Biochemist: The target is the 16S rRNA (guanine(966)-N(2))-methyltransferase RsmD from unclassified Deltaproteobacteria.

Target sequence: MRVIAGRFKKTKLVAPKTFSTRPVLDQVKEAIFNILFNISDMQVLDLFAGSGSMGIEALSRDAAHCTFVENGKLALKAISENIAKCSLQPENLVIPTSVQSAITQLEKKKKSFDLIFVDPPYLKNLLNPTLAKLAKSSLIHEESIIVAEHHPKEPIEADKLGLVLTDERRYGQTLISFLALCPQKEEDV

Starting nanobody, numbered sequentially along its chain: EVQLVESGGGVVQPGGSLRLSCAASGSTIRYSTMAWYRQAPGKQRELVALIRPWLGPVSADSVKGRFTISRVNAKDTVYLQMNSLRPEDTALYYCYMRRIRGGDTFEYWGQGTLVTVSS

Predicted starting complex, target first:
Amino acid sequence: MRVIAGRFKKTKLVAPKTFSTRPVLDQVKEAIFNILFNISDMQVLDLFAGSGSMGIEALSRDAAHCTFVENGKLALKAISENIAKCSLQPENLVIPTSVQSAITQLEKKKKSFDLIFVDPPYLKNLLNPTLAKLAKSSLIHEESIIVAEHHPKEPIEADKLGLVLTDERRYGQTLISFLALCPQKEEDV
Amino acid sequence: EVQLVESGGGVVQPGGSLRLSCAASGSTIRYSTMAWYRQAPGKQRELVALIRPWLGPVSADSVKGRFTISRVNAKDTVYLQMNSLRPEDTALYYCYMRRIRGGDTFEYWGQGTLVTVSS
């Protein structure tokens, strides 16, 4: 797997040495960023970051910052290696905790994000609880976009979570869902 | 630096139609809330219509059914289609852009385009 475009283009990324993670295919990553188009100056959050492939791609395409959340030892080693390959300093970008804990910490620091990647391990009942916590958090705002990668057997319950599914693409057994905060009724107009 | 330039204002008879345009430069509008506001002489500025990223348009109650905001992200342009115009719609119409980045809010206003509805 590699960085596809931007200032780190063609940098080869190492994968975590574990059976519980799967690499994002370069074709799927390219398709996601083609849909997102221009992400310059965005604040990015990469939850369940794995190798950091999604967040590093965003940085390569001129995102202003990326926060990576990952707690697996092998994944943390891979993220640190990959960030260093881009001449970046991983100690300022990586939160080595569970996603639930990281969301709480980031709220206390009054952080907010424009683009959020959510790629939990498949079929572990992590997807919808994570989206629920995000939707209720101060980490996202009415202009934020969430990009969730998930298995078709783990559908997103967007309406129940206060989210709107704005686009969805299928690549074999992988769904990529784009989500935004559901507007509160009529209070702005 | 972001700039918004409105066009399409003018004089129109009651019951007529007009389309306002707002061209944005210096930033894509794709991820921003875009809106139209208006200010009639002696009145406060009021929201006319807005459109959030990823979501559909919403019009204020005073113009609902008559005015519709739209966006073309590829052109970085926002429109206001105004139908069934009334004399009370006479105002200076402003394009508005809100851009939220990392919890910081940036607001941009155009200079306005005048719409006059009179016989």

Structural biologist: Every structure and binding outcome here is computed, not measured.

Biochemist: In the first round, would you expect R30S and R98K to loosen the binder's hold?

Structural biologist: No, they are predicted to tighten it. In CDR1, S30 only grazes the target's F37, which arginine lay against. In CDR3, K98 keeps a salt bridge to the target's E142 but gives up E143. Meanwhile, binder Y31 gains contact with target I39, and binder I100 with E142. Shorter side chains may let their neighbours settle closer. Both substitutions enter the running best.

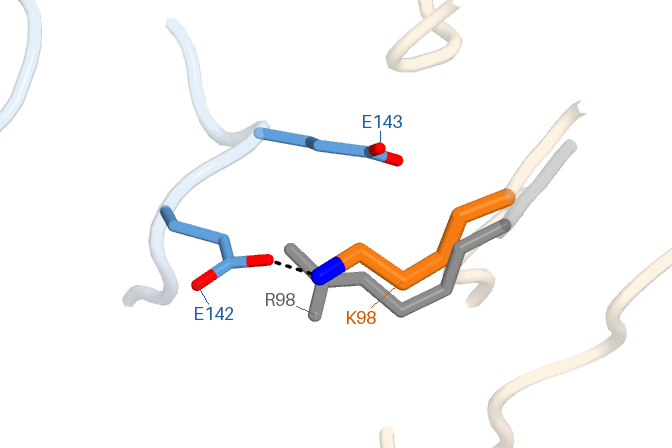
R98K near target E142 and E143, with the old side chain gray, the new one orange and target residues blue. Dashes in these pictures mark polar contacts in a single prediction; the text follows the consensus of the predictions, so the two can differ.

Biochemist: Would T28N with L55D leave binding unaffected?

Structural biologist: Essentially, the prediction says. N28 in CDR1 rests on the target's N38, as threonine did. In CDR2, aspartate loses leucine's nonpolar contact with target V164 but keeps P183. Small gains and losses elsewhere may cancel. Neither is kept.

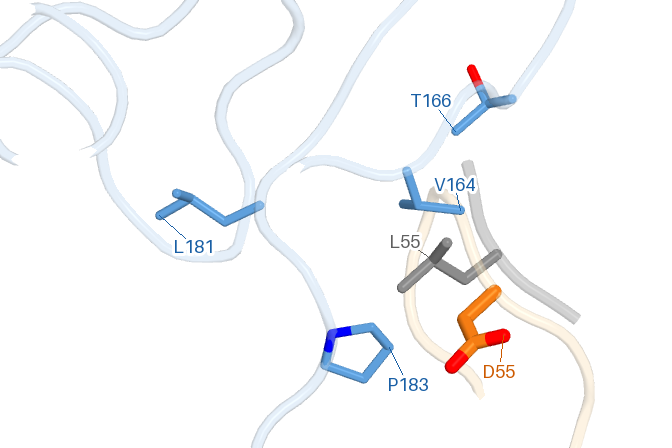
L55D with target V164, T166, L181 and P183.

Biochemist: Any binding penalty from Y31N?

Structural biologist: None; it's a predicted bonus, and it stays. Tyrosine hydrogen-bonded to the target backbone at L36 and N38 and lay against N38, I39 and M42. Asparagine retains just the N38 bond and the M42 contact, while the binder's framework N73 now reaches target F37. A compact polar residue may fit this loop better, despite touching less.

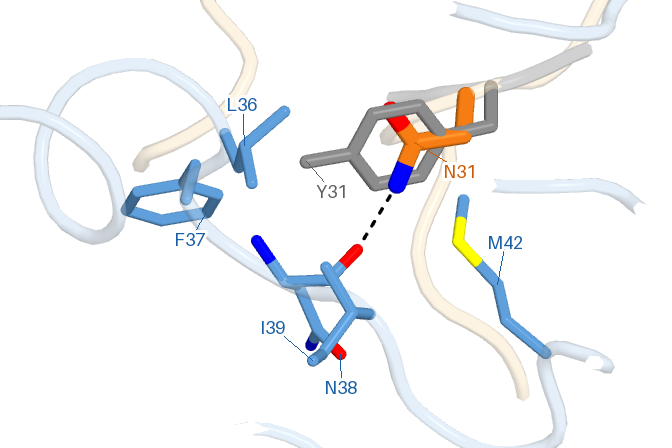
Y31N with target L36, F37, N38, I39 and M42.

Biochemist: Are T28L, N31L and T33Y together likely to strengthen binding?

Structural biologist: No, they are predicted to weaken it, so all are dropped. L28 loses the target's N38. L31 touches N38 and M42 but lacks asparagine's backbone bond, and Y33 only brushes target E143 and E187, where threonine hydrogen-bonded to E143. Lost polar contacts could explain it, though the substitutions aren't separated.

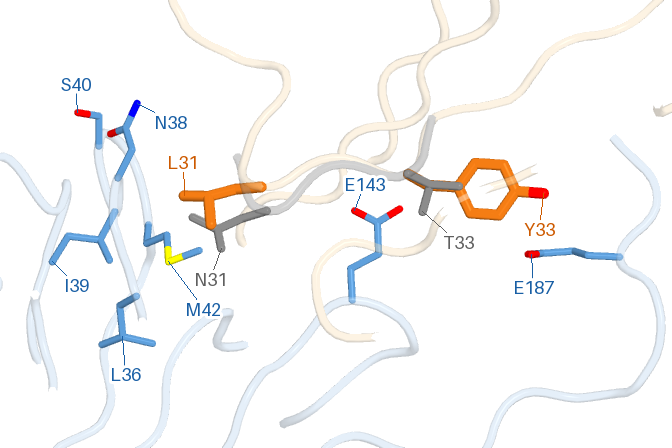
N31L and T33Y with target L36, N38, I39, S40, M42, E143 and E187.

Biochemist: If we swap in V58E, does the binder hold on any differently?

Structural biologist: Not really, in the model. This CDR2 valine has no lasting target contact in the running best, and glutamate merely skims the target's P183. The position seems peripheral, and valine stays.

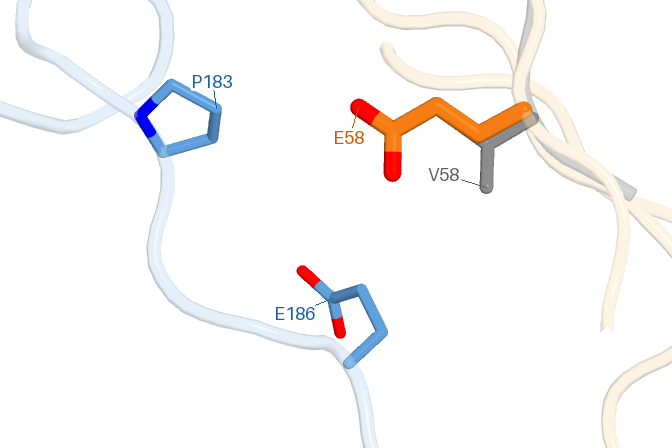
V58E with target P183 and E186.

Biochemist: Would you expect T33Y alone to loosen the hold?

Structural biologist: No, the predicted hold is about the same. Threonine's hydrogen bonds to the target's E143 vanish, but binder N31 gains one to the target's L36 backbone, and framework L47 meets target V189, perhaps compensating. So T33Y by itself doesn't explain the earlier triple's decline. It isn't kept.

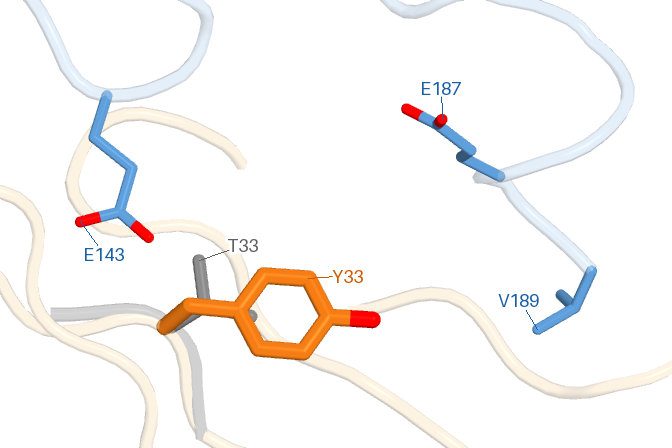
T33Y with target E143, E187 and V189.

Biochemist: Is it true that L55F, G103N and F106Y would leave binding unaffected?

Structural biologist: No, predicted binding rises, and all three join the running best. F55 keeps leucine's contacts with target V164 and P183 and adds T166 and A180, a largely nonpolar patch that plausibly suits a broad ring. In CDR3, glycine hardly met the target's S112, whereas N103 hydrogen-bonds to its K110 backbone. Position 106 makes no lasting contact either way. Positions 55 and 103 are the likelier contributors, but neither is isolated.

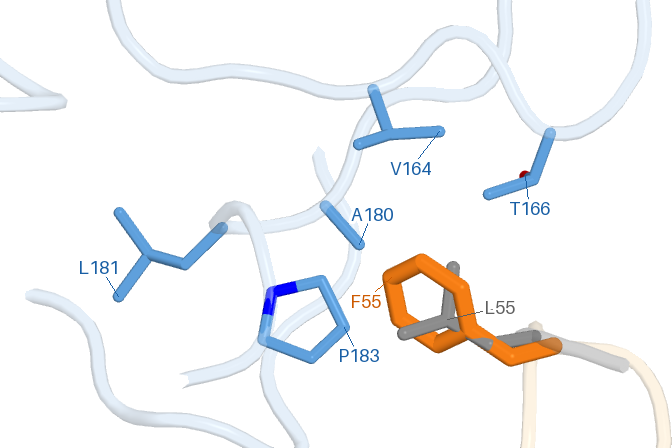
L55F with target V164, T166, A180, L181 and P183.

Biochemist: Any penalty from S30N with I100M?

Structural biologist: None predicted, and no bonus either. Serine only grazed the target's F37 and N38; asparagine rests on both and hydrogen-bonds to the backbone at L36 and N38. In CDR3, methionine reproduces isoleucine's contacts with target H141, E142 and E143. Why the added bonds bring nothing is unclear. Neither is adopted.

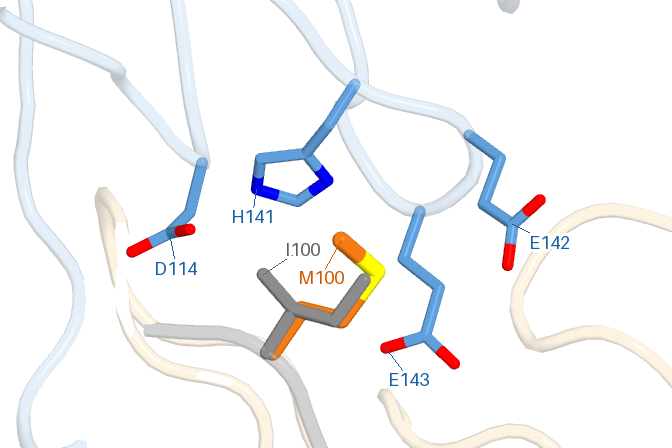
I100M with target D114, H141, E142 and E143.

Biochemist: Is T28S likely to strengthen binding?

Structural biologist: No, it's predicted to be neutral. Without threonine's methyl group, contact with the target's N38 fades, while binder N31 picks up a bond to the target's L36 backbone. That methyl seems to matter little, and T28 remains.

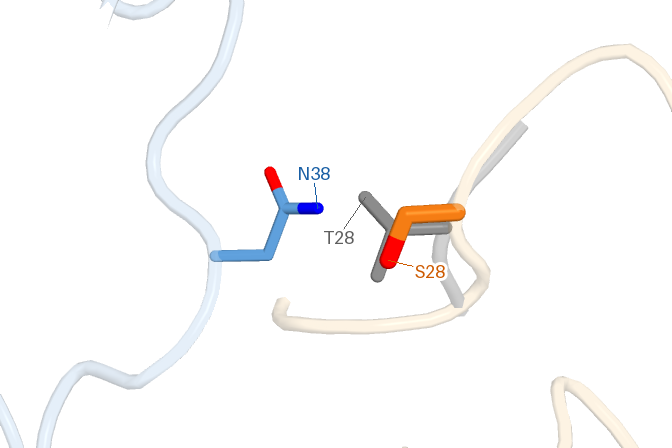
T28S with target N38.

Biochemist: With T28H, R52Y and K98R swapped in, does the hold change?

Structural biologist: Yes, the binder is predicted to lose hold. H28 still meets target N38, Y52 in CDR2 still meets P183, and R98 even restores the E143 salt bridge. But binder R99 loses its salt bridge to target D41, and binder W54 and I100 lose T166 and E142, respectively. The cost may lie in those shifts, or in removing R52's charge near an acidic surface. None is carried forward.

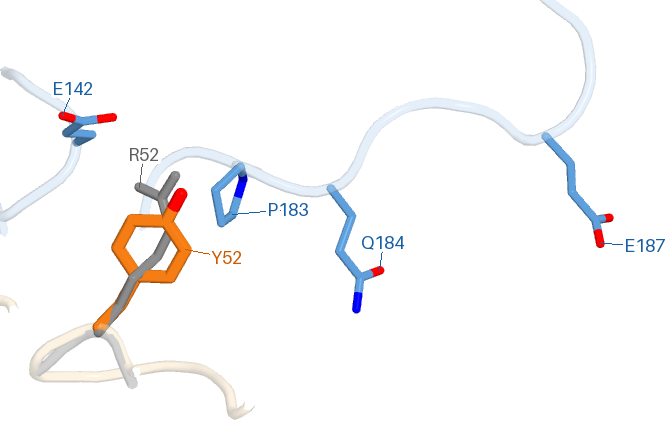
R52Y with target E142, P183, Q184 and E187.

Biochemist: Would you expect R52Y, P53L and F55Y to loosen the hold?

Structural biologist: Yes, it loosens in the prediction, so the running best stands. Y52 keeps target P183, but L53 hardly reaches E143, where proline sat, and Y55 loses V164 and A180. Binder N31 also loses its bond to target N38. Removing a rigid proline and adding a hydroxyl at a nonpolar patch could each unsettle CDR2. R52Y appears in both weakened sets, but never alone.

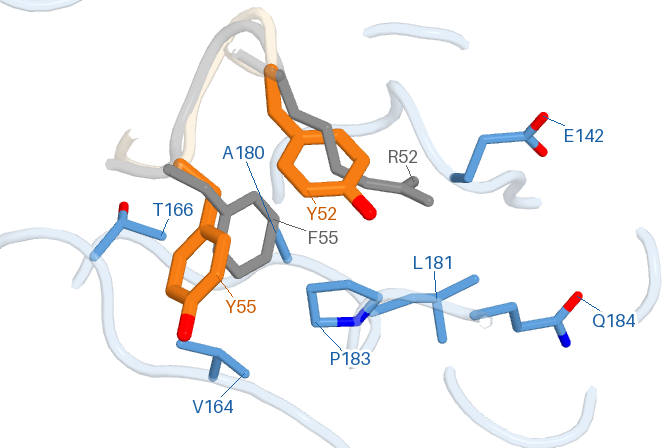
F55Y and R52Y with target E142, V164, T166, A180, L181, P183 and Q184.

Biochemist: Would I100M on its own leave binding unaffected?

Structural biologist: Yes, essentially, as modelled. Methionine lies along the target's H141, E142 and E143 and preserves the backbone hydrogen bond to E143. Either aliphatic side chain seems to fit, and isoleucine is retained.

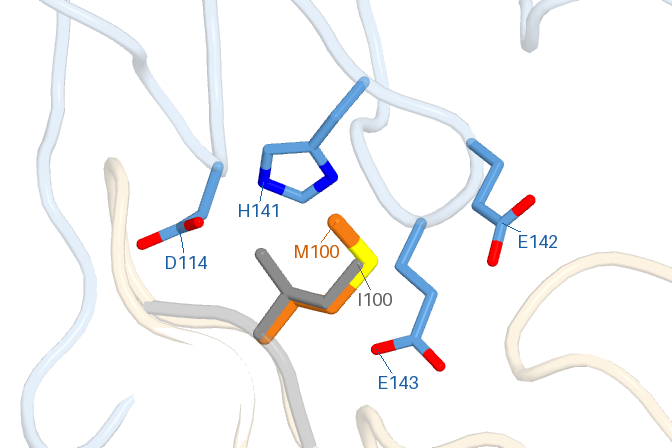
I100M with target D114, H141, E142 and E143.

Biochemist: Any penalty from L50I, R99N and G102A?

Structural biologist: Yes, a large predicted penalty, and all are discarded. I50 in CDR2 gains contact with target E186, but N99 loses arginine's salt bridge to D41 and its bond to the S40 backbone. A102 loses glycine's backbone bonds to target S112 and D114, and binder R101 and N103 lose hydrogen bonds too. CDR3 may need both the charge and glycine's freedom to turn tightly, though their shares are unknown.

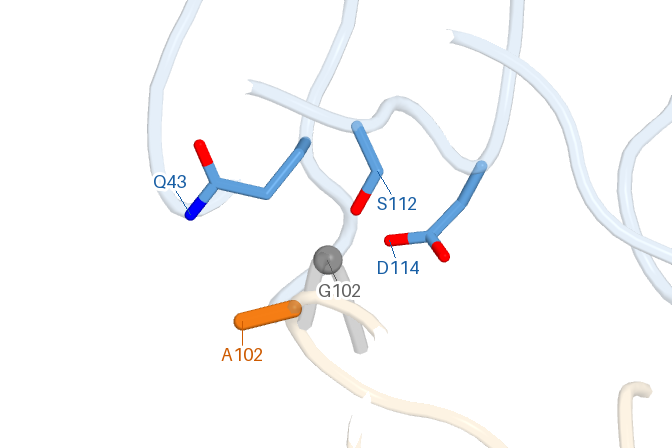
G102A with target Q43, S112 and D114.

Biochemist: Is I100Y likely to strengthen binding?

Structural biologist: No, it's predicted to weaken it sharply, and isoleucine stays. Tyrosine keeps the contacts with target H141 through E143 and adds a hydrogen bond to E142. However, binder R99 loses its salt bridge to target D41, and binder G102 its bond to S112. A rigid, bulky ring may displace the loop where methionine can adapt.

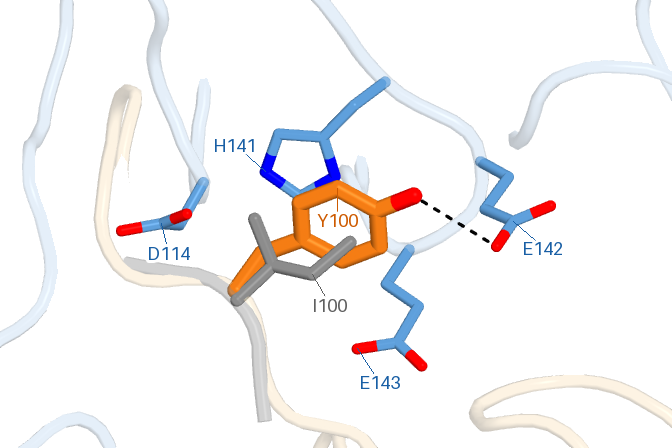
I100Y with target D114, H141, E142 and E143.

Biochemist: If we swap in P53N, W54T and I100H, does the binder hold on differently?

Structural biologist: Yes, its predicted hold is far weaker, so none is kept. Tryptophan covered target L36, I145 and T166 and hydrogen-bonded to the E143 backbone; little threonine reaches only I145 and A180. N53 trades proline's packing on E143 for a backbone bond, while H100 bonds to E142 but loses its backbone bond to E143. Lost nonpolar bulk at 54 and another ring at 100 are both plausible causes.

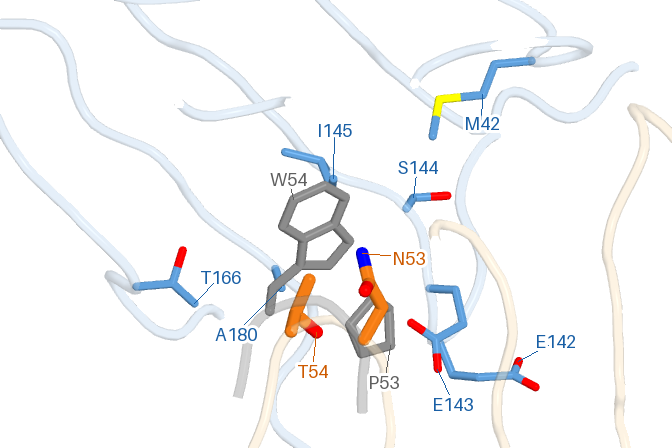
W54T and P53N with target M42, E142, E143, S144, I145, T166 and A180.

Biochemist: Would you expect R101E to loosen the hold?

Structural biologist: Yes, greatly, in the prediction, and it is dropped. This CDR3 arginine hydrogen-bonds to the target's S40 backbone and rests on D41 and M42. The glutamate variant can't be placed reliably, so its contacts are unknown. Repulsion from the target's acidic D41 and D114 is a reasonable guess.

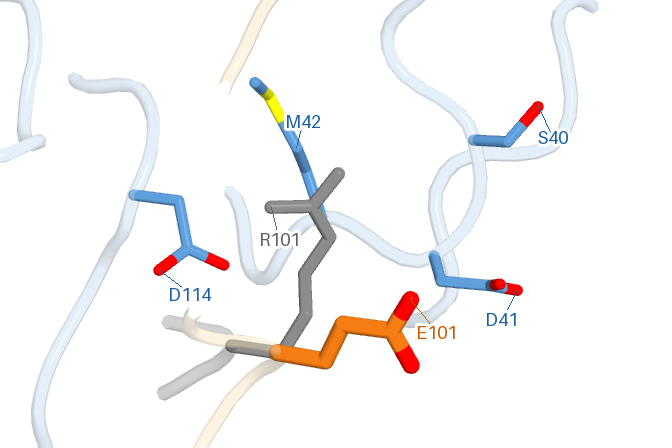
R101E laid onto the earlier design's pose, with target S40, D41, M42 and D114.

Biochemist: Which design comes out best overall?

Structural biologist: The one carrying R30S, Y31N, L55F, R98K, G103N and F106Y. Its interface is confidently modelled, and it is predicted to bind far better than the start.

Final sequence: EVQLVESGGGVVQPGGSLRLSCAASGSTISNSTMAWYRQAPGKQRELVALIRPWFGPVSADSVKGRFTISRVNAKDTVYLQMNSLRPEDTALYYCYMKRIRGNDTYEYWGQGTLVTVSS

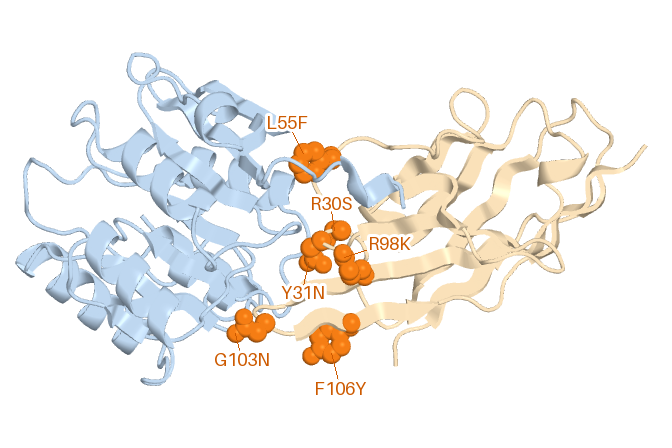
The whole final complex, with the target pale blue, the binder pale orange and side chains that differ from the start as orange spheres.

Biochemist: So what does this target want from a binder?

Structural biologist: The predictions favor a positively charged CDR3 against its acidic loops: K98 at target E142, and R99 and R101 around S40 and D41. They favor isoleucine or methionine at 100, along target H141 to E143, then G102 and N103 hydrogen-bonding to the target's K110 to D114 stretch. In CDR2, the favored arrangement is P53 followed by aromatic W54 and F55, covering target L36, I145, V164, T166, A180 and P183. CDR1 does best with a compact asparagine at 31, bonded to the target's N38 backbone. Binder positions 28, 30, 33 and 58 tolerate some change.

The clearest things to avoid are glutamate at 101 and tyrosine at 100. Combined substitutions also caution against shrinking W54 or replacing R52, P53, R99 or G102. An extra hydrogen bond is not expected to pay if the surrounding loop loses its contacts.